The target is a ribbon-helix-helix protein of the CopG family.

Target sequence: MVKLNFRIDDALHARLVRRANDADLTLSQFSRSVLAQAADPDRGYIFTSNDEILATCLQIYSILVVAVGRRSPEAIEQGMEEARILLEQRGLLAPQPDEGGVFATHDPRSQGDRR

Starting minibinder: SNPYLPTELYEYEEDGTDYLVMKFTFPAFDKDFDDELLSYLKNYVKSRKAKDLGKFEAIYNKDGTITAYLTIRLSKGVIKSHKKILEELIAAN

In silico complex, binder last:
């Protein structure tokens, strides 16, 4: 195990402490989580597990709002786009495109295709 | 709140563990469409990397409605923060 040392200003320190407390983590735990995500070659963003959980809740809600309101195969994709907008407004947007692949990695014709 | 998707938020504690629940109620529409939607949402939750993500469950009711639950294990402090944001979203939509 190694120590990482660097200076940060008081304003940054205060914001990090607040974010760590909101995530129910110590400053060290929060900082290590952020650094681990930044080091992940499959991620281009920093994202806590609590942020991922909130993003999932927002995505589920938005998909259901649109899917129930429109009752069409395209409604799920619209719900995901509206979820993306909400996440961006909250600063929770993840730049990872891999979760959007559910409809892209499955045969889209099997989702809501009427016969 | 959205009248087409009645949504309840609540929390409970069981055996020292805290949970946040989103409960959705909506009319069934088309069985093939509804099955695909529910399966998509269930698989979406399972694909998340966070180990504290709960599960998505749904029941077809006799009255022609669907009840769906997203149940998540979270600490009390995180529940308060997330619940506030989700309540604002539900009220605005």
């Amino acid at each position: 195990m190694v120590k990482l040392n660097f200076r940060i200003d008081d304003a940054l320190h205060a914001r990090l402490v607040r974010r760590a407390n909101d995530a129910d983590l110590t400053l060290s735990q929060f900082s290590r989580s952020v650094l681990a995500q930044a080091a992940d070659p499959d991620r281009g963003y920093i994202f806590t597990s609590n942020d991922e959980i909130l993003a999932t809740c927002l995505q589920i809600y938005s998909i259901l709002v649109v899917a129930v309101g429109r009752r069409s195969p395209e409604a799920i994709e619209q719900g995901m786009e509206e979820a993306r907008i909400l996440l961006e407004q909250r600063g929770l947007l993840a730049p990872q495109p891999d979760e959007g692949g559910v409809f892209a990695t499955h045969d889209p014709r099997s989702q809501g295709d009427r016969r | 709140s959205n009248p087409y998707l009645p949504t309840e938020l609540y929390e409970y504690e069981e055996d020292g563990t805290d949970y946040l629940v989103m409960k959705f109620t909506f009319p069934a529409f088309d069985k093939d469409f509804d099955d695909e939607l529910l399966s998509y949402l269930k698989n979406y939750v399972k694909s998340r990397k966070a180990k504290d993500l709960g599960k998505f469950e749904a029941i077809y009711n006799k009255d022609g409605t669907i009840t769906a639950y997203l149940t998540i294990r979270l600490s009390k402090g995180v529940i308060k923060s997330h619940k506030k944001i989700l309540e604002e979203l539900i009220a605005a939509n």

All structures and binding outcomes here are predictions drawn from modelled interfaces, not measurements.

## Mutant 1: Y4V and E88D

Binder loop residue Y4 grazes target V68, and E88, in the binder's second helix, just reaches target R90. With Y4V and E88D, predicted affinity is about the same, so the starting design remains the baseline. V4 settles against target V68, while D88 has no lasting partner. Neither original side chain seems essential.

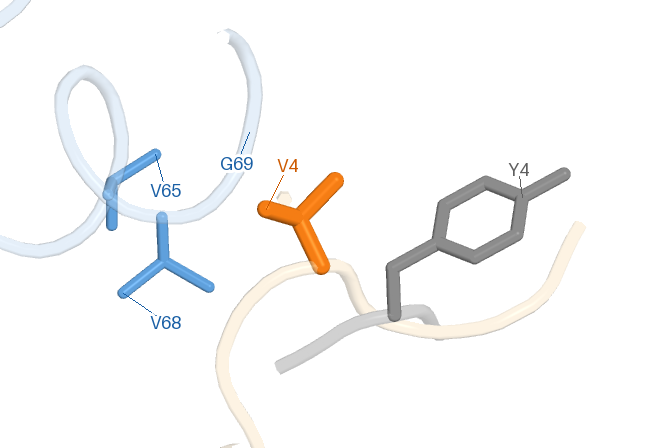
Y4V near target V65, V68 and G69, with the old side chain in gray, the new one in orange and target residues in blue. These views use one predicted model apiece and draw its polar contacts as dashes; some don't hold up in repeat predictions, and the text doesn't count them.

## Mutant 2: L37R and L70A

L37, in the binder's first helix, rests on target A67 and I76, and L70, in its fourth strand, meets target C57 and I60. Predicted binding is far weaker after L37R and L70A, and the mutant cannot be placed reliably. A charge facing a nonpolar surface and a gap left by alanine could each be responsible.

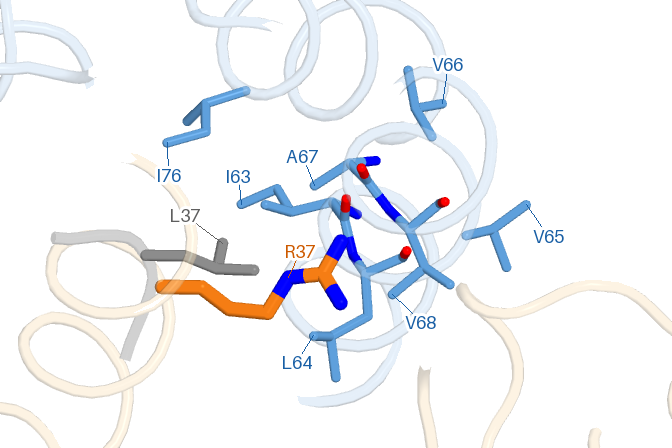
L37R beside target L64, A67 and I76.

## Mutant 3: L37V

L37V alone changes the binder leucine that lies on target A67 and I76. The mutation is expected to hurt. No dependable pose emerges, but valine is shorter and less suited to a helix, which suggests that being hydrophobic is not enough here.

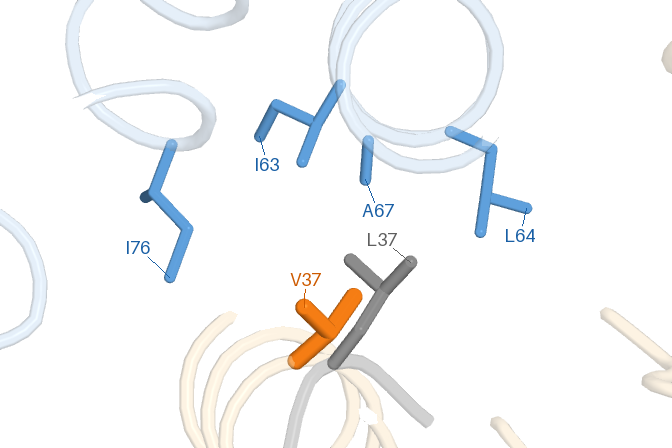
L37V with target I63, L64, A67 and I76.

## Mutant 4: F24V and E36R

F24, on the binder's second strand, covers target I60, Y61 and L64, whereas first-helix E36 has no regular contact. Together, F24V and E36R lower predicted affinity. The new contacts are uncertain. Losing a broad ring from this hydrophobic patch is the likelier cause, though the arginine may contribute.

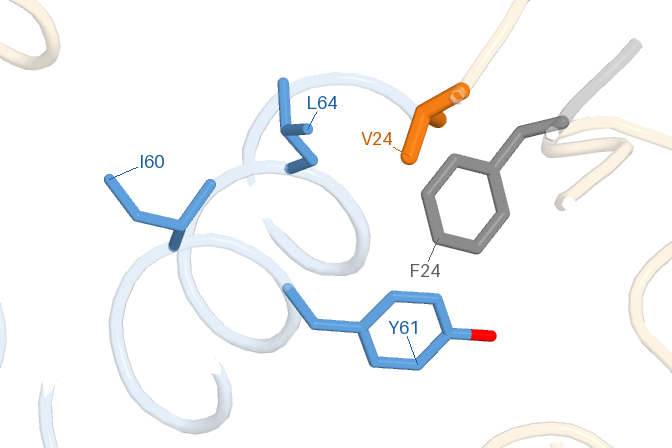
F24V facing target I60, Y61 and L64.

## Mutant 5: I85Y

I85Y replaces an isoleucine in the binder's second helix that leans on target L54. The modelled interaction gets weaker. The pose is unresolved, but a long, rigid ring with a polar tip may fit poorly where a compact aliphatic group sits.

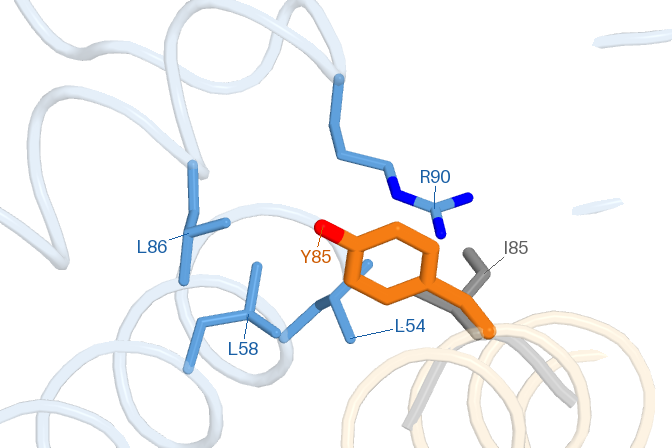
I85Y among target L54, L58, L86 and R90.

## Mutant 6: V45N

Binder V45, in the first helix, touches target I60. Predicted affinity is much lower with V45N, and the model finds no convincing arrangement for the complex. An amide against isoleucine would give up water without gaining a hydrogen bond from that side chain, and asparagine may also unsettle the helix.

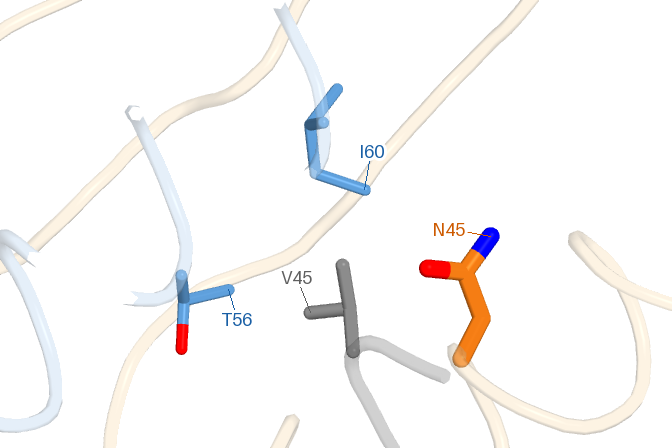
V45N next to target T56 and I60.

## Mutant 7: M22Y

M22Y swaps out the binder's second-strand methionine, which lies against target C57 and Y61. Predicted binding is weaker. Where the tyrosine ends up is unclear; flexible methionine plausibly adapts to a space that a bulky ring cannot.

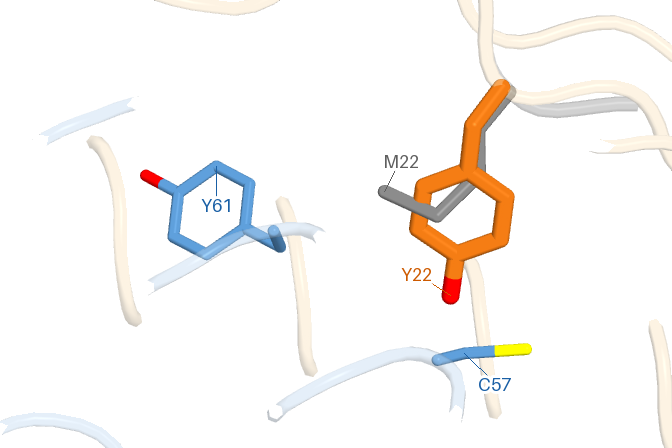
M22Y opposite target C57 and Y61.

## Mutant 8: F33D and I85W

F33, in the binder's first helix, contacts target R71 and S72, while binder I85 meets target L54. The combination of F33D and I85W is expected to hurt, and it yields no trustworthy pose. Tryptophan may be too bulky, consistent with I85Y, but the loss of the F33 ring could matter as well.

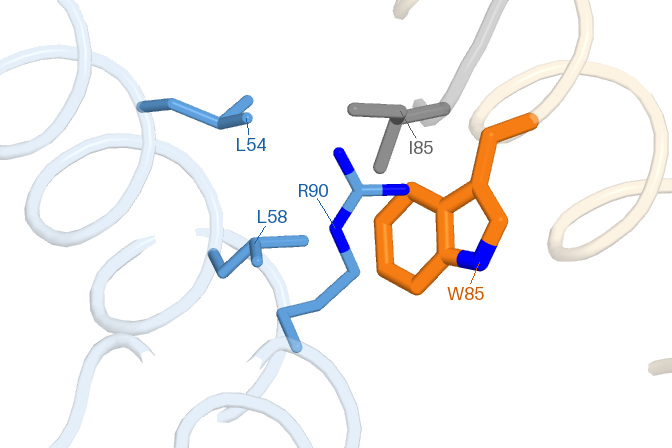
I85W near target L54, L58 and R90.

## Mutant 9: F56V and L89E

The binder's third-strand F56 sits on target I60, and its second-helix L89 spans target Y61 and L86. With F56V and L89E, the modelled interaction gets far weaker. The binding geometry is left in doubt. One mutation shrinks a hydrophobic side chain and the other introduces a charge, so either could disrupt packing.

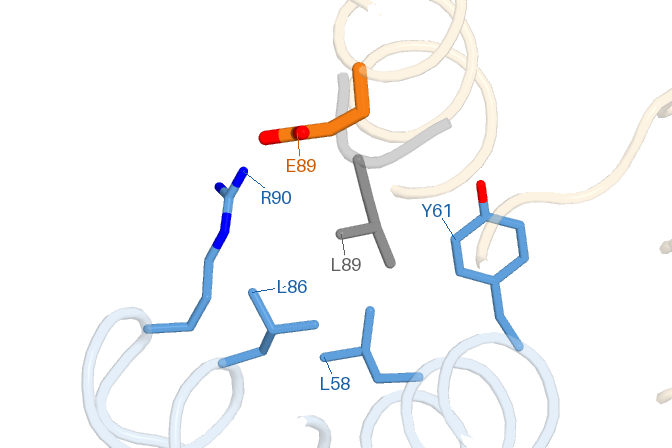
L89E with target L58, Y61, L86 and R90.

## Mutant 10: E36Y and I72N

Binder E36 has no consistent partner on the target, and fourth-strand I72 touches target I53. Predicted affinity is higher with E36Y and I72N, and this mutant becomes the baseline. Y36 lies against target I76, which binder F33 now also reaches, while N72 keeps the contact with I53. Fuller coverage of I76 is a plausible explanation, although neither mutation is tested alone.

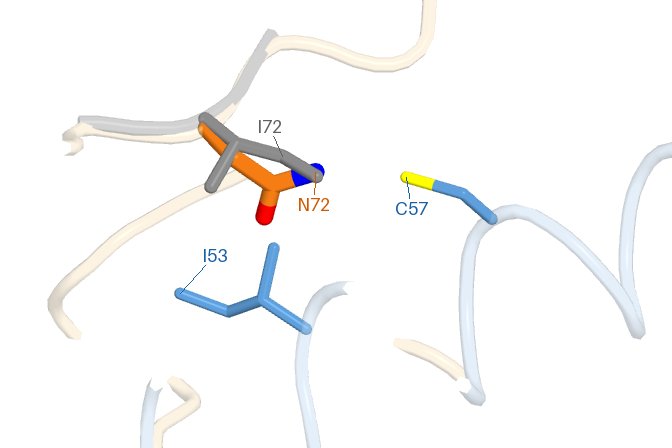
I72N beside target I53 and C57.

## Mutant 11: D34W

In the new baseline, D34 of the binder's first helix forms a salt bridge with target R71. D34W makes predicted binding much weaker and leaves the placement uncertain. Tryptophan cannot supply the negative charge, and its bulk may also crowd the arginine.

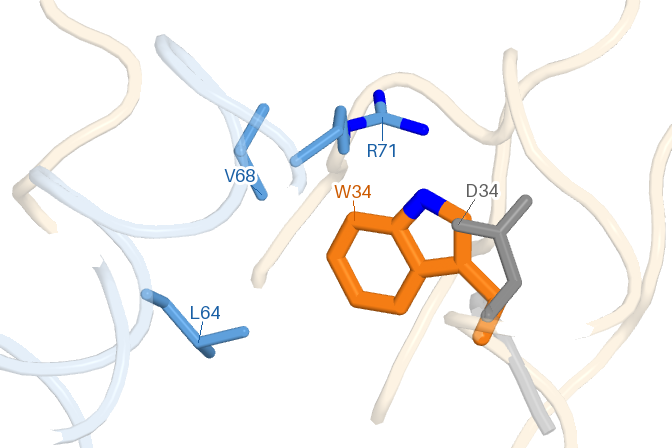
D34W near target L64, V68 and R71.

## Mutant 12: L74V

L74V shortens a leucine on the binder's fourth strand that rests against target I53. Predicted affinity is essentially unchanged, and the baseline keeps its leucine. V74 only brushes target N50 and I53, so close packing from this position appears dispensable.

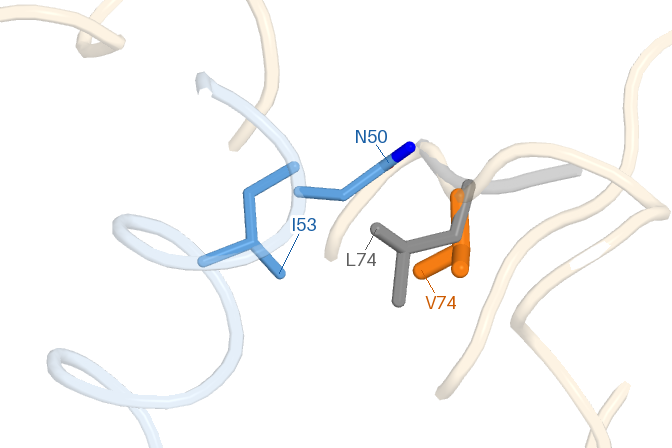
L74V alongside target N50 and I53.

## Mutant 13: L53K and E88S

Binder loop residue L53 contacts target I53, and binder E88 skims target R90. Pairing L53K with E88S is expected to hurt greatly. There is no reliable structure to inspect. Lysine at a nonpolar contact is the stronger suspect, since E88 is peripheral, but the two effects are not separated.

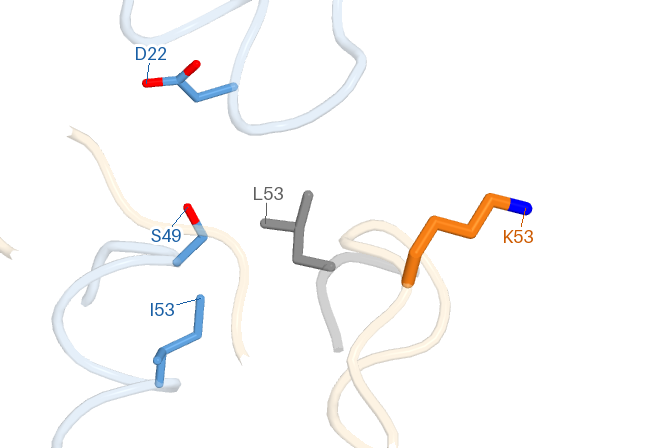
L53K with target D22, S49 and I53.

## Mutant 14: D32E and G54M

Neither D32, in the binder's first helix, nor G54, in its third strand, holds a contact with the target. After D32E and G54M, the modelled interaction gets stronger, and both join the baseline. M54 reaches target I53 and T56, while E32 remains unengaged. Binder A50 also meets I53, though some contacts drop away, including binder F56 with target I60. Methionine probably fills space that glycine leaves empty, but a contribution from D32E cannot be excluded.

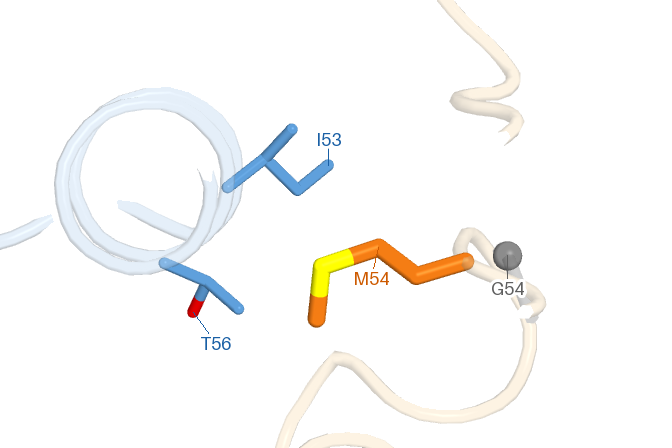
G54M facing target I53 and T56.

## Mutant 15: F29T and H82L

Binder loop residue F29 lies along target R71, and second-helix H82 touches target N50 and L54. F29T with H82L leaves predicted binding about level, and neither is carried forward. T29 stays against R71 and adds a hydrogen bond to it, while L82 keeps L54 but loses N50. The mutations may both be neutral, or they may offset each other.

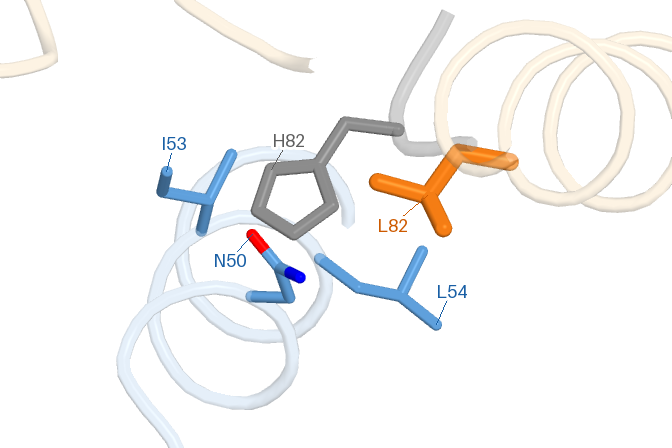
H82L near target N50, I53 and L54.

## Mutant 16: F29E

F29E alone replaces the binder ring that lies along target R71. The mutation is expected to help, and it enters the baseline. E29 preserves the packing and adds a salt bridge to R71, and binder D34 now nestles against that arginine too. Charge pairing likely suits this site better than an aromatic contact does.

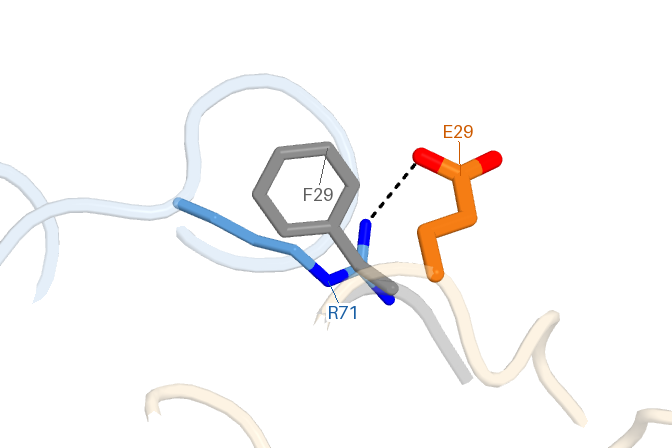
F29E beside target R71.

## Mutant 17: Y4L and R48E

Two binder loop residues change: Y4, which lightly touches target V68, and R48, which rests against target E52. Predicted affinity is far lower with Y4L and R48E, so the baseline stands. No firm pose is available, but repulsion between E48 and target E52 is a reasonable inference, especially as position 4 accepts valine in mutant 1. An effect of Y4L remains possible.

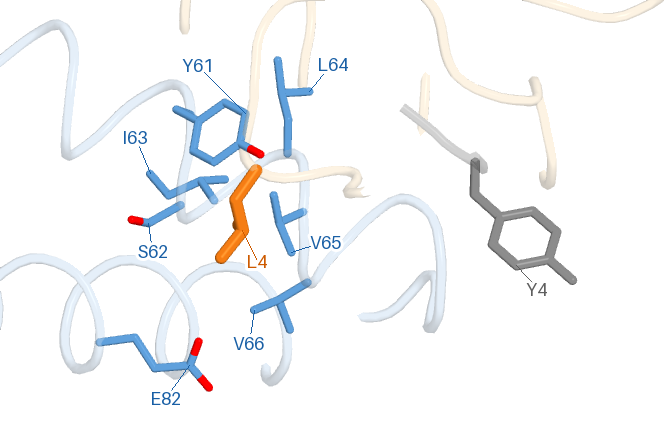
Y4L with target Y61, L64 and V65.

## Final design and target preferences

The best design overall is mutant 16, which carries F29E, D32E, E36Y, G54M and I72N. Its predicted binding is far stronger than that of the starting design, and its interface is modelled with confidence.

Final sequence: SNPYLPTELYEYEEDGTDYLVMKFTFPAEDKEFDDYLLSYLKNYVKSRKAKDLMKFEAIYNKDGTITAYLTNRLSKGVIKSHKKILEELIAAN

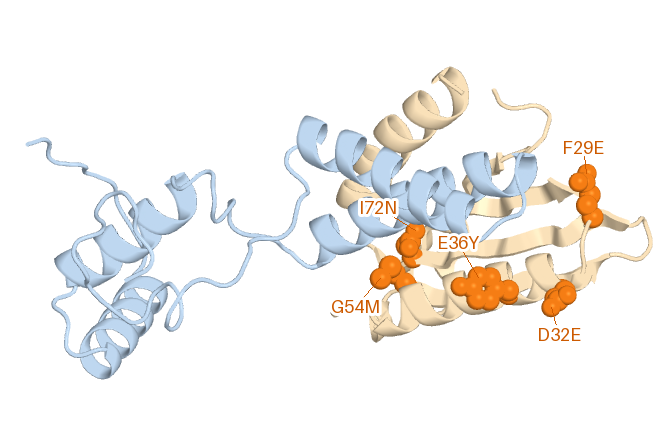
The final complex, with the target in pale blue, the binder in pale orange and side chains that differ from the start as orange spheres.

The predictions favor broad hydrophobic coverage of the target's helical surface from I53 to V68. Binder L5, M22, F24, F26, L37, L41 and L70 cover the stretch from C57 onward, while I85, L86, L89 and I90 line target L54, C57 and Y61. Shape matters: single mutations favor leucine over valine at binder position 37, and methionine at 22 and isoleucine at 85 over tyrosine. Extending the coverage, with Y36 on target I76 and M54 on target I53 and T56, also looks useful, though each comes with a second mutation.

Around this patch, the models favor complementary charge: acidic side chains at binder positions 29 and 34 for target R71, and probably arginine rather than glutamate at 48, beside target E52. They argue against asparagine at 45 and tryptophan at 34. On the less direct evidence of paired mutations, they also disfavor shrinking binder F24, F56 or L70, and placing charges at the nonpolar contacts made by L37, L53 and L89.